The starting design is an antibody Fv, a heavy chain (HC) paired with a light chain (LC), set against the copper chaperone CopZ from Spirochaetaceae.

Target: MGLFGLSRGSVEYRVPAMNCGHCEAKITGAVRGVAGVKKARASAPEKRLVLEYRGDTAPDLAAVNAVLKPLGFEAQPVQEQ

Starting design: VH: EVQLVESGGGLVQPGGSLRLSCAASEFTFSDYGMSWVRQAPGKGLEWVSVIYDPTRIYYADSVKGRFTISRDNSKNTLYLQMNSLRAEDTGVYYCARNDYTTLAYWGQGTLVTVSS VL: DIQMTQSPSSLSASVGDRVTITCQASQDILFFANWYQQKPGKAPKLLIFDAANLETGVPSRFSASGSGTDFTFTISSLQPEDIATYYCHQDLRPPFTFGQGTRLEIK

The two are predicted to dock like this:
Amino acid sequence: MGLFGLSRGSVEYRVPAMNCGHCEAKITGAVRGVAGVKKARASAPEKRLVLEYRGDTAPDLAAVNAVLKPLGFEAQPVQEQ
Amino acid sequence: EVQLVESGGGLVQPGGSLRLSCAASEFTFSDYGMSWVRQAPGKGLEWVSVIYDPTRIYYADSVKGRFTISRDNSKNTLYLQMNSLRAEDTGVYYCARNDYTTLAYWGQGTLVTVSS
Amino acid sequence: DIQMTQSPSSLSASVGDRVTITCQASQDILFFANWYQQKPGKAPKLLIFDAANLETGVPSRFSASGSGTDFTFTISSLQPEDIATYYCHQDLRPPFTFGQGTRLEIK
């Protein structure tokens, strides 16, 4: 982990209201301002948002939703299993 | 085509109340956020409020605590309850449908006059 | 709150002229800028969304560009029916503020 210990990670969320390509761009644009987010990718067909981050701590879901909810979206944890 | 028709405007004294309605048709009302935007006479557009659902409601600071946005999806109707009205609330009130955050469709507006 | 400052506040131009209106956001709004047209006595109409995209049915003489804090709206060849007030608007964060407007008249 030392060489690759410039910490990075990825987290995935569901965004049920993401219905089109315009939604993808708005969602990824908005979450770029959330602390720790390095890169954001969104897929409307899959209704998924993937955030890549640097550091040991994933972006706070509440902080992600603080920017998404006013735009009419909401990120939700992906159910396991 | 999308139709939005505002009603309920009128003359009211300062401190009074009015309730505006916006009747929506030709789209699935519950699928969209809805907004109010106002315009004082001879002035520019001022965003007032948006509602997506009961847990996602946002207001301009100038109306917080005095105005309440709501919707009845079974009646395809958007509302704005305006309390403690002031002279600076005078203007035309438009409802608009959000295509997410963009206001693509607008009603014709209803005039609210707040005057002694 | 994010302030949107338009320039100029009013403008007179001749039919066929190129018209340019600018808008400056007080904070970085990425591409979250829109442009609305309001003709006298009418409701506003969306012309441009997401900084540069024409709404369906909007004539190609209208265009816009920009990102971050500086945005530009252009009418390439002014037509008589373009008499209106034009508003920029940000939709990154509430309150979703409008610019103060630019009143466009024909000489």

Residues are numbered sequentially along each chain, and those without an HC or LC label belong to the target. The heavy chain mainly covers the stretch from Lys69 to Phe73, where a helix gives way to a loop. The light chain lies along the helix bearing Lys26, which forms salt bridges with LC Asp50 and LC Asp91.

All structures and outcomes here are computed by modelling, not measured in an experiment. Each variant is built on and compared with the reference, the best design up to that point.

Q: What does LC Phe32Ile do in CDR-L1?

A: It is predicted to weaken binding. The phenylalanine rests against Lys26, Ala30 and Leu71, spanning two helices. A shorter, branched side chain may not cover that surface, but the variant cannot be placed reliably, so its contacts are unknown.

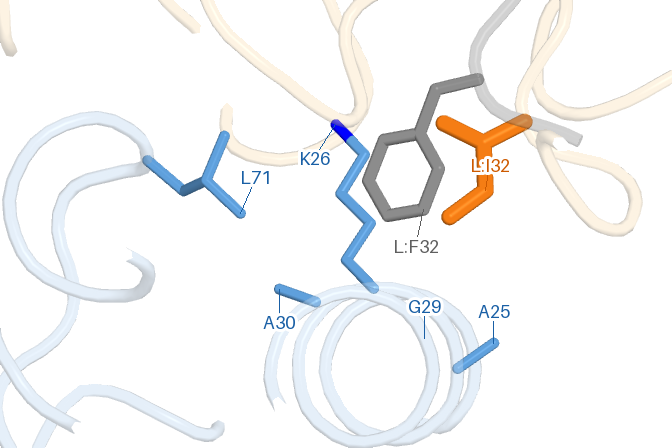
LC Phe32Ile near Lys26, Ala30 and Leu71, with the old side chain gray, the new one orange and target residues blue. Each close-up shows one of several predicted models, with close polar atoms joined by dashes; a bond that most other predictions lack is treated as absent in the text.

Q: How does LC Phe96Trp fare in CDR-L3?

A: It ranks lower. LC Phe96 makes a nonpolar contact with Leu71. Tryptophan is also aromatic, but its extra bulk may not fit; with no dependable pose, that remains a guess.

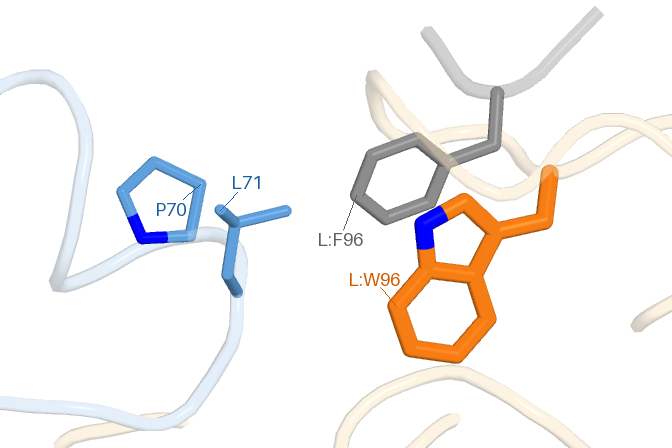
LC Phe96Trp beside Pro70 and Leu71.

Q: And LC Phe96Leu, at the same position?

A: The modelled interaction gets much weaker, again without a trustworthy pose. Since a larger ring and a smaller aliphatic group both fall short, the space beside Leu71 seems to suit the size and flat shape of phenylalanine.

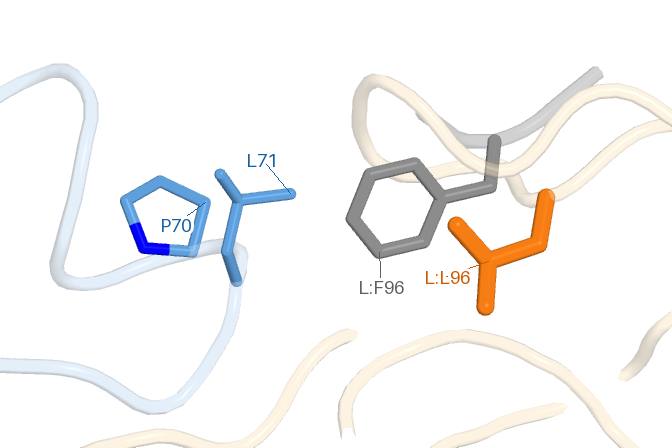
LC Phe96Leu with Pro70 and Leu71.

Q: What comes of HC Tyr100His in CDR-H3?

A: This variant is predicted to bind better and becomes the reference. Like tyrosine, histidine hydrogen-bonds to Asn19 and lies against Cys23 and Phe73, while LC Phe32 loses its contact with Ala30. The contacts do not explain the gain, though a smaller polar ring may fit more comfortably.

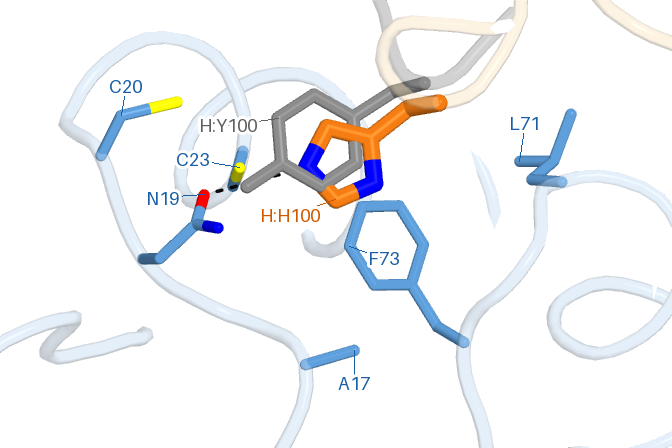
HC Tyr100His among Asn19, Cys23 and Phe73.

Q: What is the effect of LC Leu30Ile in CDR-L1?

A: Predicted binding is about the same, so leucine stays. It leans on Gly29, whereas isoleucine only grazes Gly29 and Arg32. That contact appears to contribute little.

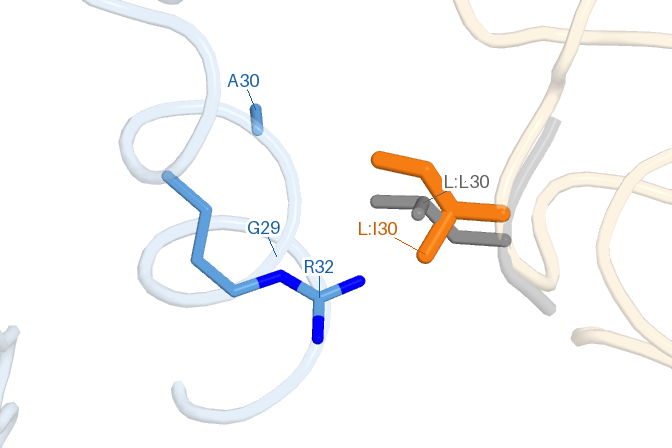
LC Leu30Ile near Gly29 and Arg32.

Q: What about LC Phe31Trp, next door?

A: The variant ranks lower. Phenylalanine sits against Ala25 and Lys26, and tryptophan against Ala25 and Gly29. The larger ring may lie less well on the helix, giving up its contact with the lysine.

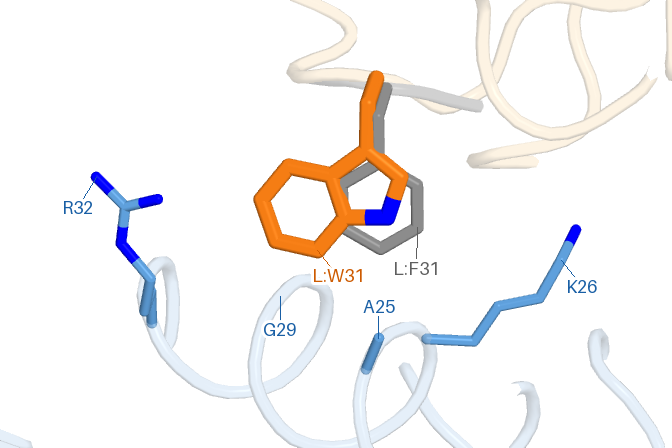
LC Phe31Trp alongside Ala25, Lys26 and Gly29.

Q: How does LC Asp50Phe in CDR-L2 compare?

A: It is predicted to bind worse. The salt bridge to Lys26 gives way to a ring lying on Ala25 and Lys26, and LC Phe31 loses its contacts with both. The new ring probably competes for its neighbour's surface while doing less to offset the lysine's charge.

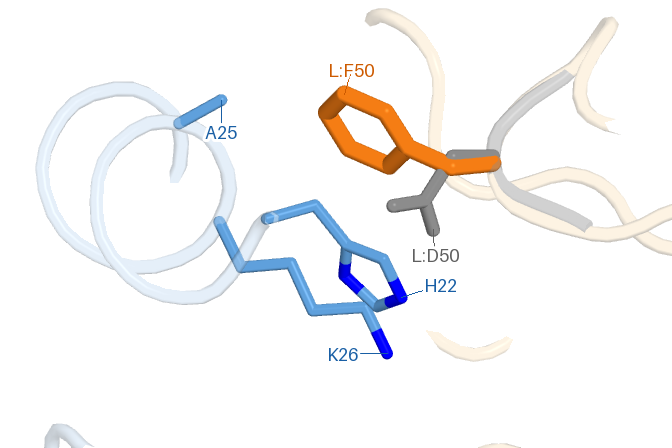
LC Asp50Phe with His22, Ala25 and Lys26.

Q: What happens with LC Leu30Asn?

A: The ranking hardly moves, and the mutation is not kept. Asparagine trades nonpolar contact with Gly29 for a hydrogen bond to its backbone. LC Phe31 and LC Phe32 gain contacts on that helix, but HC His100 loses its bond to Asn19. These shifts may cancel, and the position looks tolerant.

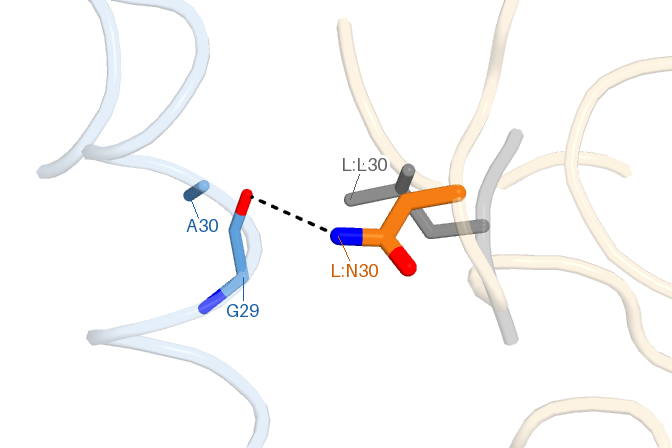
LC Leu30Asn beside Gly29 and Ala30.

Q: Where does HC Tyr52Asn, in CDR-H2, rank?

A: Far lower. The tyrosine covers Pro70, Leu71 and Gly72 and hydrogen-bonds to the backbone of Pro70. Asparagine can form hydrogen bonds too, but presumably lacks the reach and broad surface. Its own contacts are unclear because the predicted pose is uncertain.

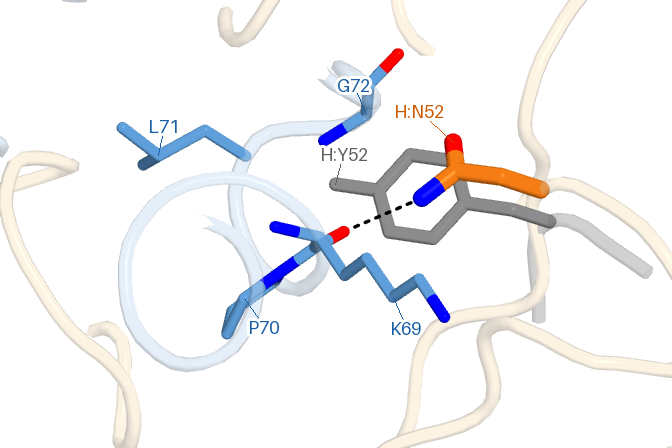
HC Tyr52Asn by Pro70, Leu71 and Gly72.

Q: What does LC Asp91Gly do in CDR-L3?

A: It is predicted to strengthen binding and joins HC Tyr100His in the reference. A salt bridge to Lys26 disappears, and glycine merely brushes Leu71, but the surrounding contacts rearrange. HC His100 gains a hydrogen bond to the backbone of Leu71, HC Thr101 settles against Lys26, and LC Phe31 shifts from Ala25 to Gly29. HC His100 also leaves Cys23, and LC Leu30 leaves Gly29.

With LC Asp50 still pairing with the lysine, a second carboxylate may have cost more in crowding and lost hydration than it returned.

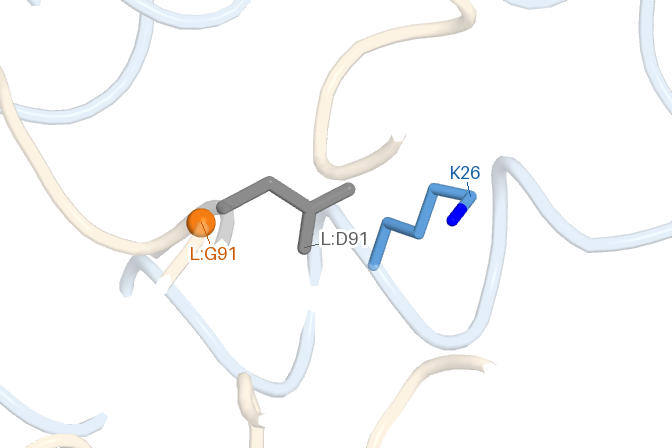
LC Asp91Gly and Lys26.

Q: What if HC His100Tyr now restores the original residue?

A: The modelled interaction becomes much weaker. Tyrosine hydrogen-bonds to Asn19 and the backbone of Ala17 and touches Cys23 and Phe73, yet it lacks histidine's bond to the backbone of Leu71. That bond may matter here, although histidine also ranks higher with LC Asp91, before the bond appears. More contacts need not mean a better fit.

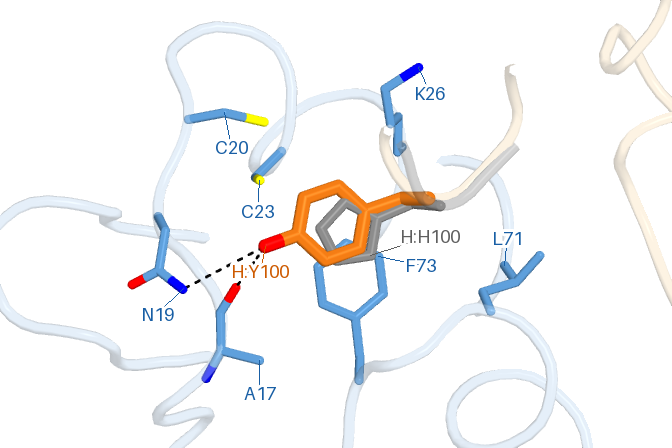
HC His100Tyr among Ala17, Asn19, Cys23, Leu71 and Phe73.

Q: How does HC Tyr52Trp fare?

A: It ranks higher and is carried forward as the new reference. Tyrosine at this stage bonds to the backbones of both Pro70 and Leu71. Tryptophan keeps only the bond to Pro70 and lies on Leu71 and Gly72. No new contact explains the gain, but together with the asparagine result it suggests that a broad ring suits the surface left open by the target's glycine.

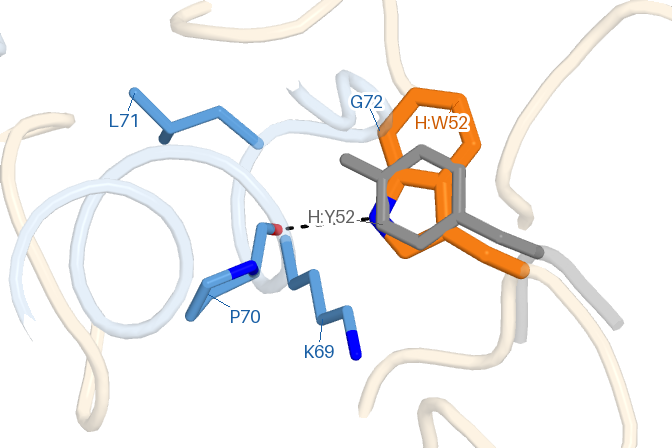
HC Tyr52Trp with Pro70, Leu71 and Gly72.

Q: What follows from LC Ala33Val in CDR-L1?

A: Predicted binding is essentially unchanged, and alanine is retained. Neither residue makes lasting contact with the target, and the extra bulk seems to be tolerated.

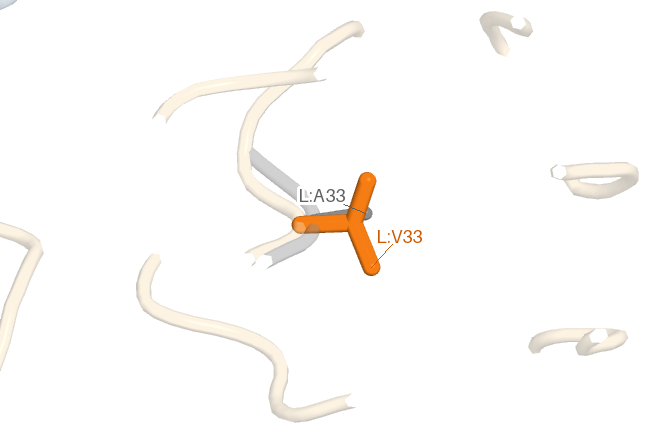
LC Ala33Val, with no target residue close enough to draw.

Q: And from HC Asp31Ser in CDR-H1?

A: It ranks about level with the reference, which stands. Neither side chain engages the target consistently, so the negative charge here probably matters little.

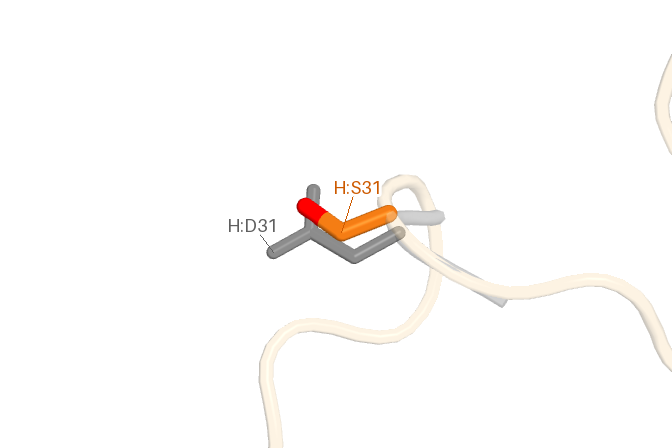
HC Asp31Ser, too far from the target for any of its residues to be drawn.

Q: What is the result of LC Asp50Tyr?

A: The variant is predicted to bind far worse. As with phenylalanine, a ring on Ala25 and Lys26 replaces the salt bridge, now the only one to that lysine. HC Thr101 also loses its hydrogen bond and packing with Lys26. A new bond from the HC Asp99 backbone to Lys26 and a contact between LC Phe96 and Pro70 do not compensate. Both aromatic substitutions suggest that the charge is important.

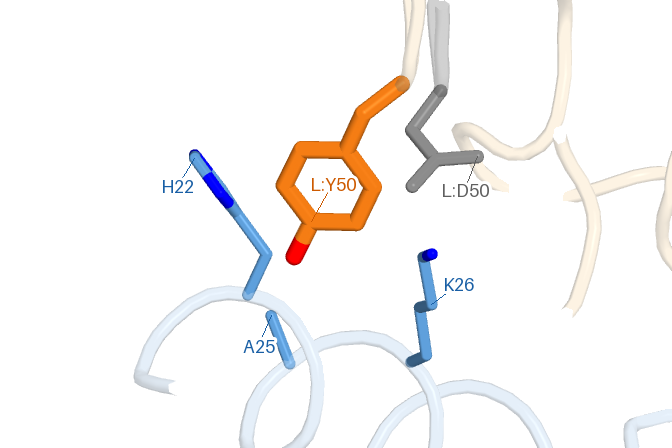
LC Asp50Tyr near His22, Ala25 and Lys26.

Q: What does LC Phe32Glu do?

A: It greatly weakens the modelled interaction. Glutamate forms a salt bridge with Lys26, but the ring's coverage of Lys26, Gly29 and Ala30 is gone. As the isoleucine variant also suggests, a flat nonpolar face seems to suit this spot, and another acid is a poor exchange for it.

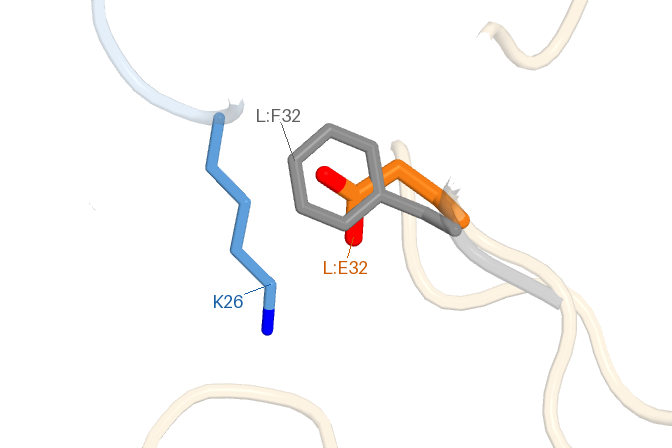
LC Phe32Glu and Lys26, with the old binder laid onto the new pose.

Q: How does LC Pro94Ala in CDR-L3 compare?

A: It ranks much lower. The proline sits against Pro70, while alanine makes no persistent contact, and an added hydrogen bond from HC Arg56 to the backbone of Gly72 does not offset the change. Proline may supply both a snug nonpolar contact and the stiffness that shapes its loop.

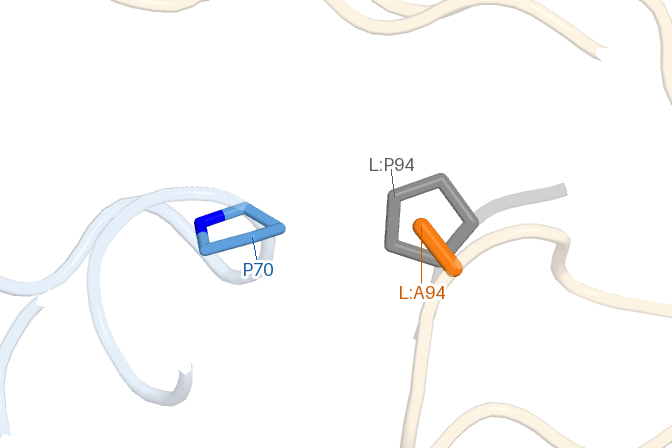
LC Pro94Ala beside Pro70.

The best design overall carries HC Tyr52Trp, HC Tyr100His and LC Asp91Gly. It is predicted to bind far better than the starting design, and its interface is modelled with confidence.

Final design: VH: EVQLVESGGGLVQPGGSLRLSCAASEFTFSDYGMSWVRQAPGKGLEWVSVIWDPTRIYYADSVKGRFTISRDNSKNTLYLQMNSLRAEDTGVYYCARNDHTTLAYWGQGTLVTVSS VL: DIQMTQSPSSLSASVGDRVTITCQASQDILFFANWYQQKPGKAPKLLIFDAANLETGVPSRFSASGSGTDFTFTISSLQPEDIATYYCHQGLRPPFTFGQGTRLEIK

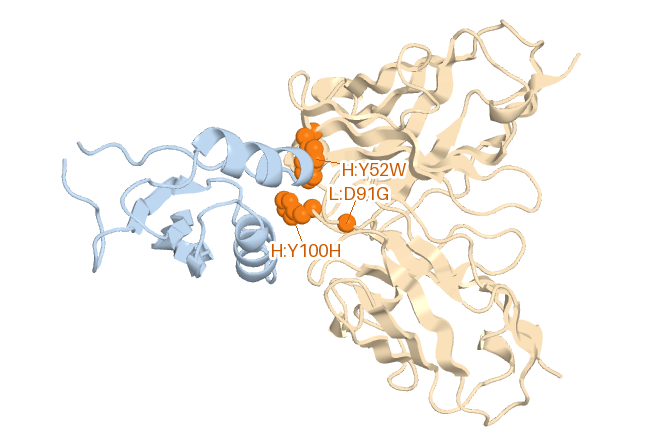
The whole final complex, with the target pale blue, the binder pale orange and side chains that differ from the start as orange spheres.

Against this target, the predictions favor close coverage of Pro70 through Phe73: a large aromatic at HC 52, histidine at HC 100 bonding to the target's backbone, proline at LC 94 and phenylalanine at LC 96. HC Arg56 and HC Tyr58 also contact this region, though neither is varied.

On the helix bearing Lys26, they favor phenylalanines at LC 31 and LC 32 and a single acidic partner for the lysine at LC 50, supported by a hydrogen bond from HC Thr101, with glycine rather than aspartate at LC 91. LC 30, LC 33 and HC 31 tolerate the mutations tried.

The changes to avoid, by these predictions, are shrinking the ring at HC 52, returning to tyrosine at HC 100, replacing LC Pro94 or the contacting phenylalanines, swapping LC Asp50 for an aromatic, and trading nonpolar coverage for an extra salt bridge.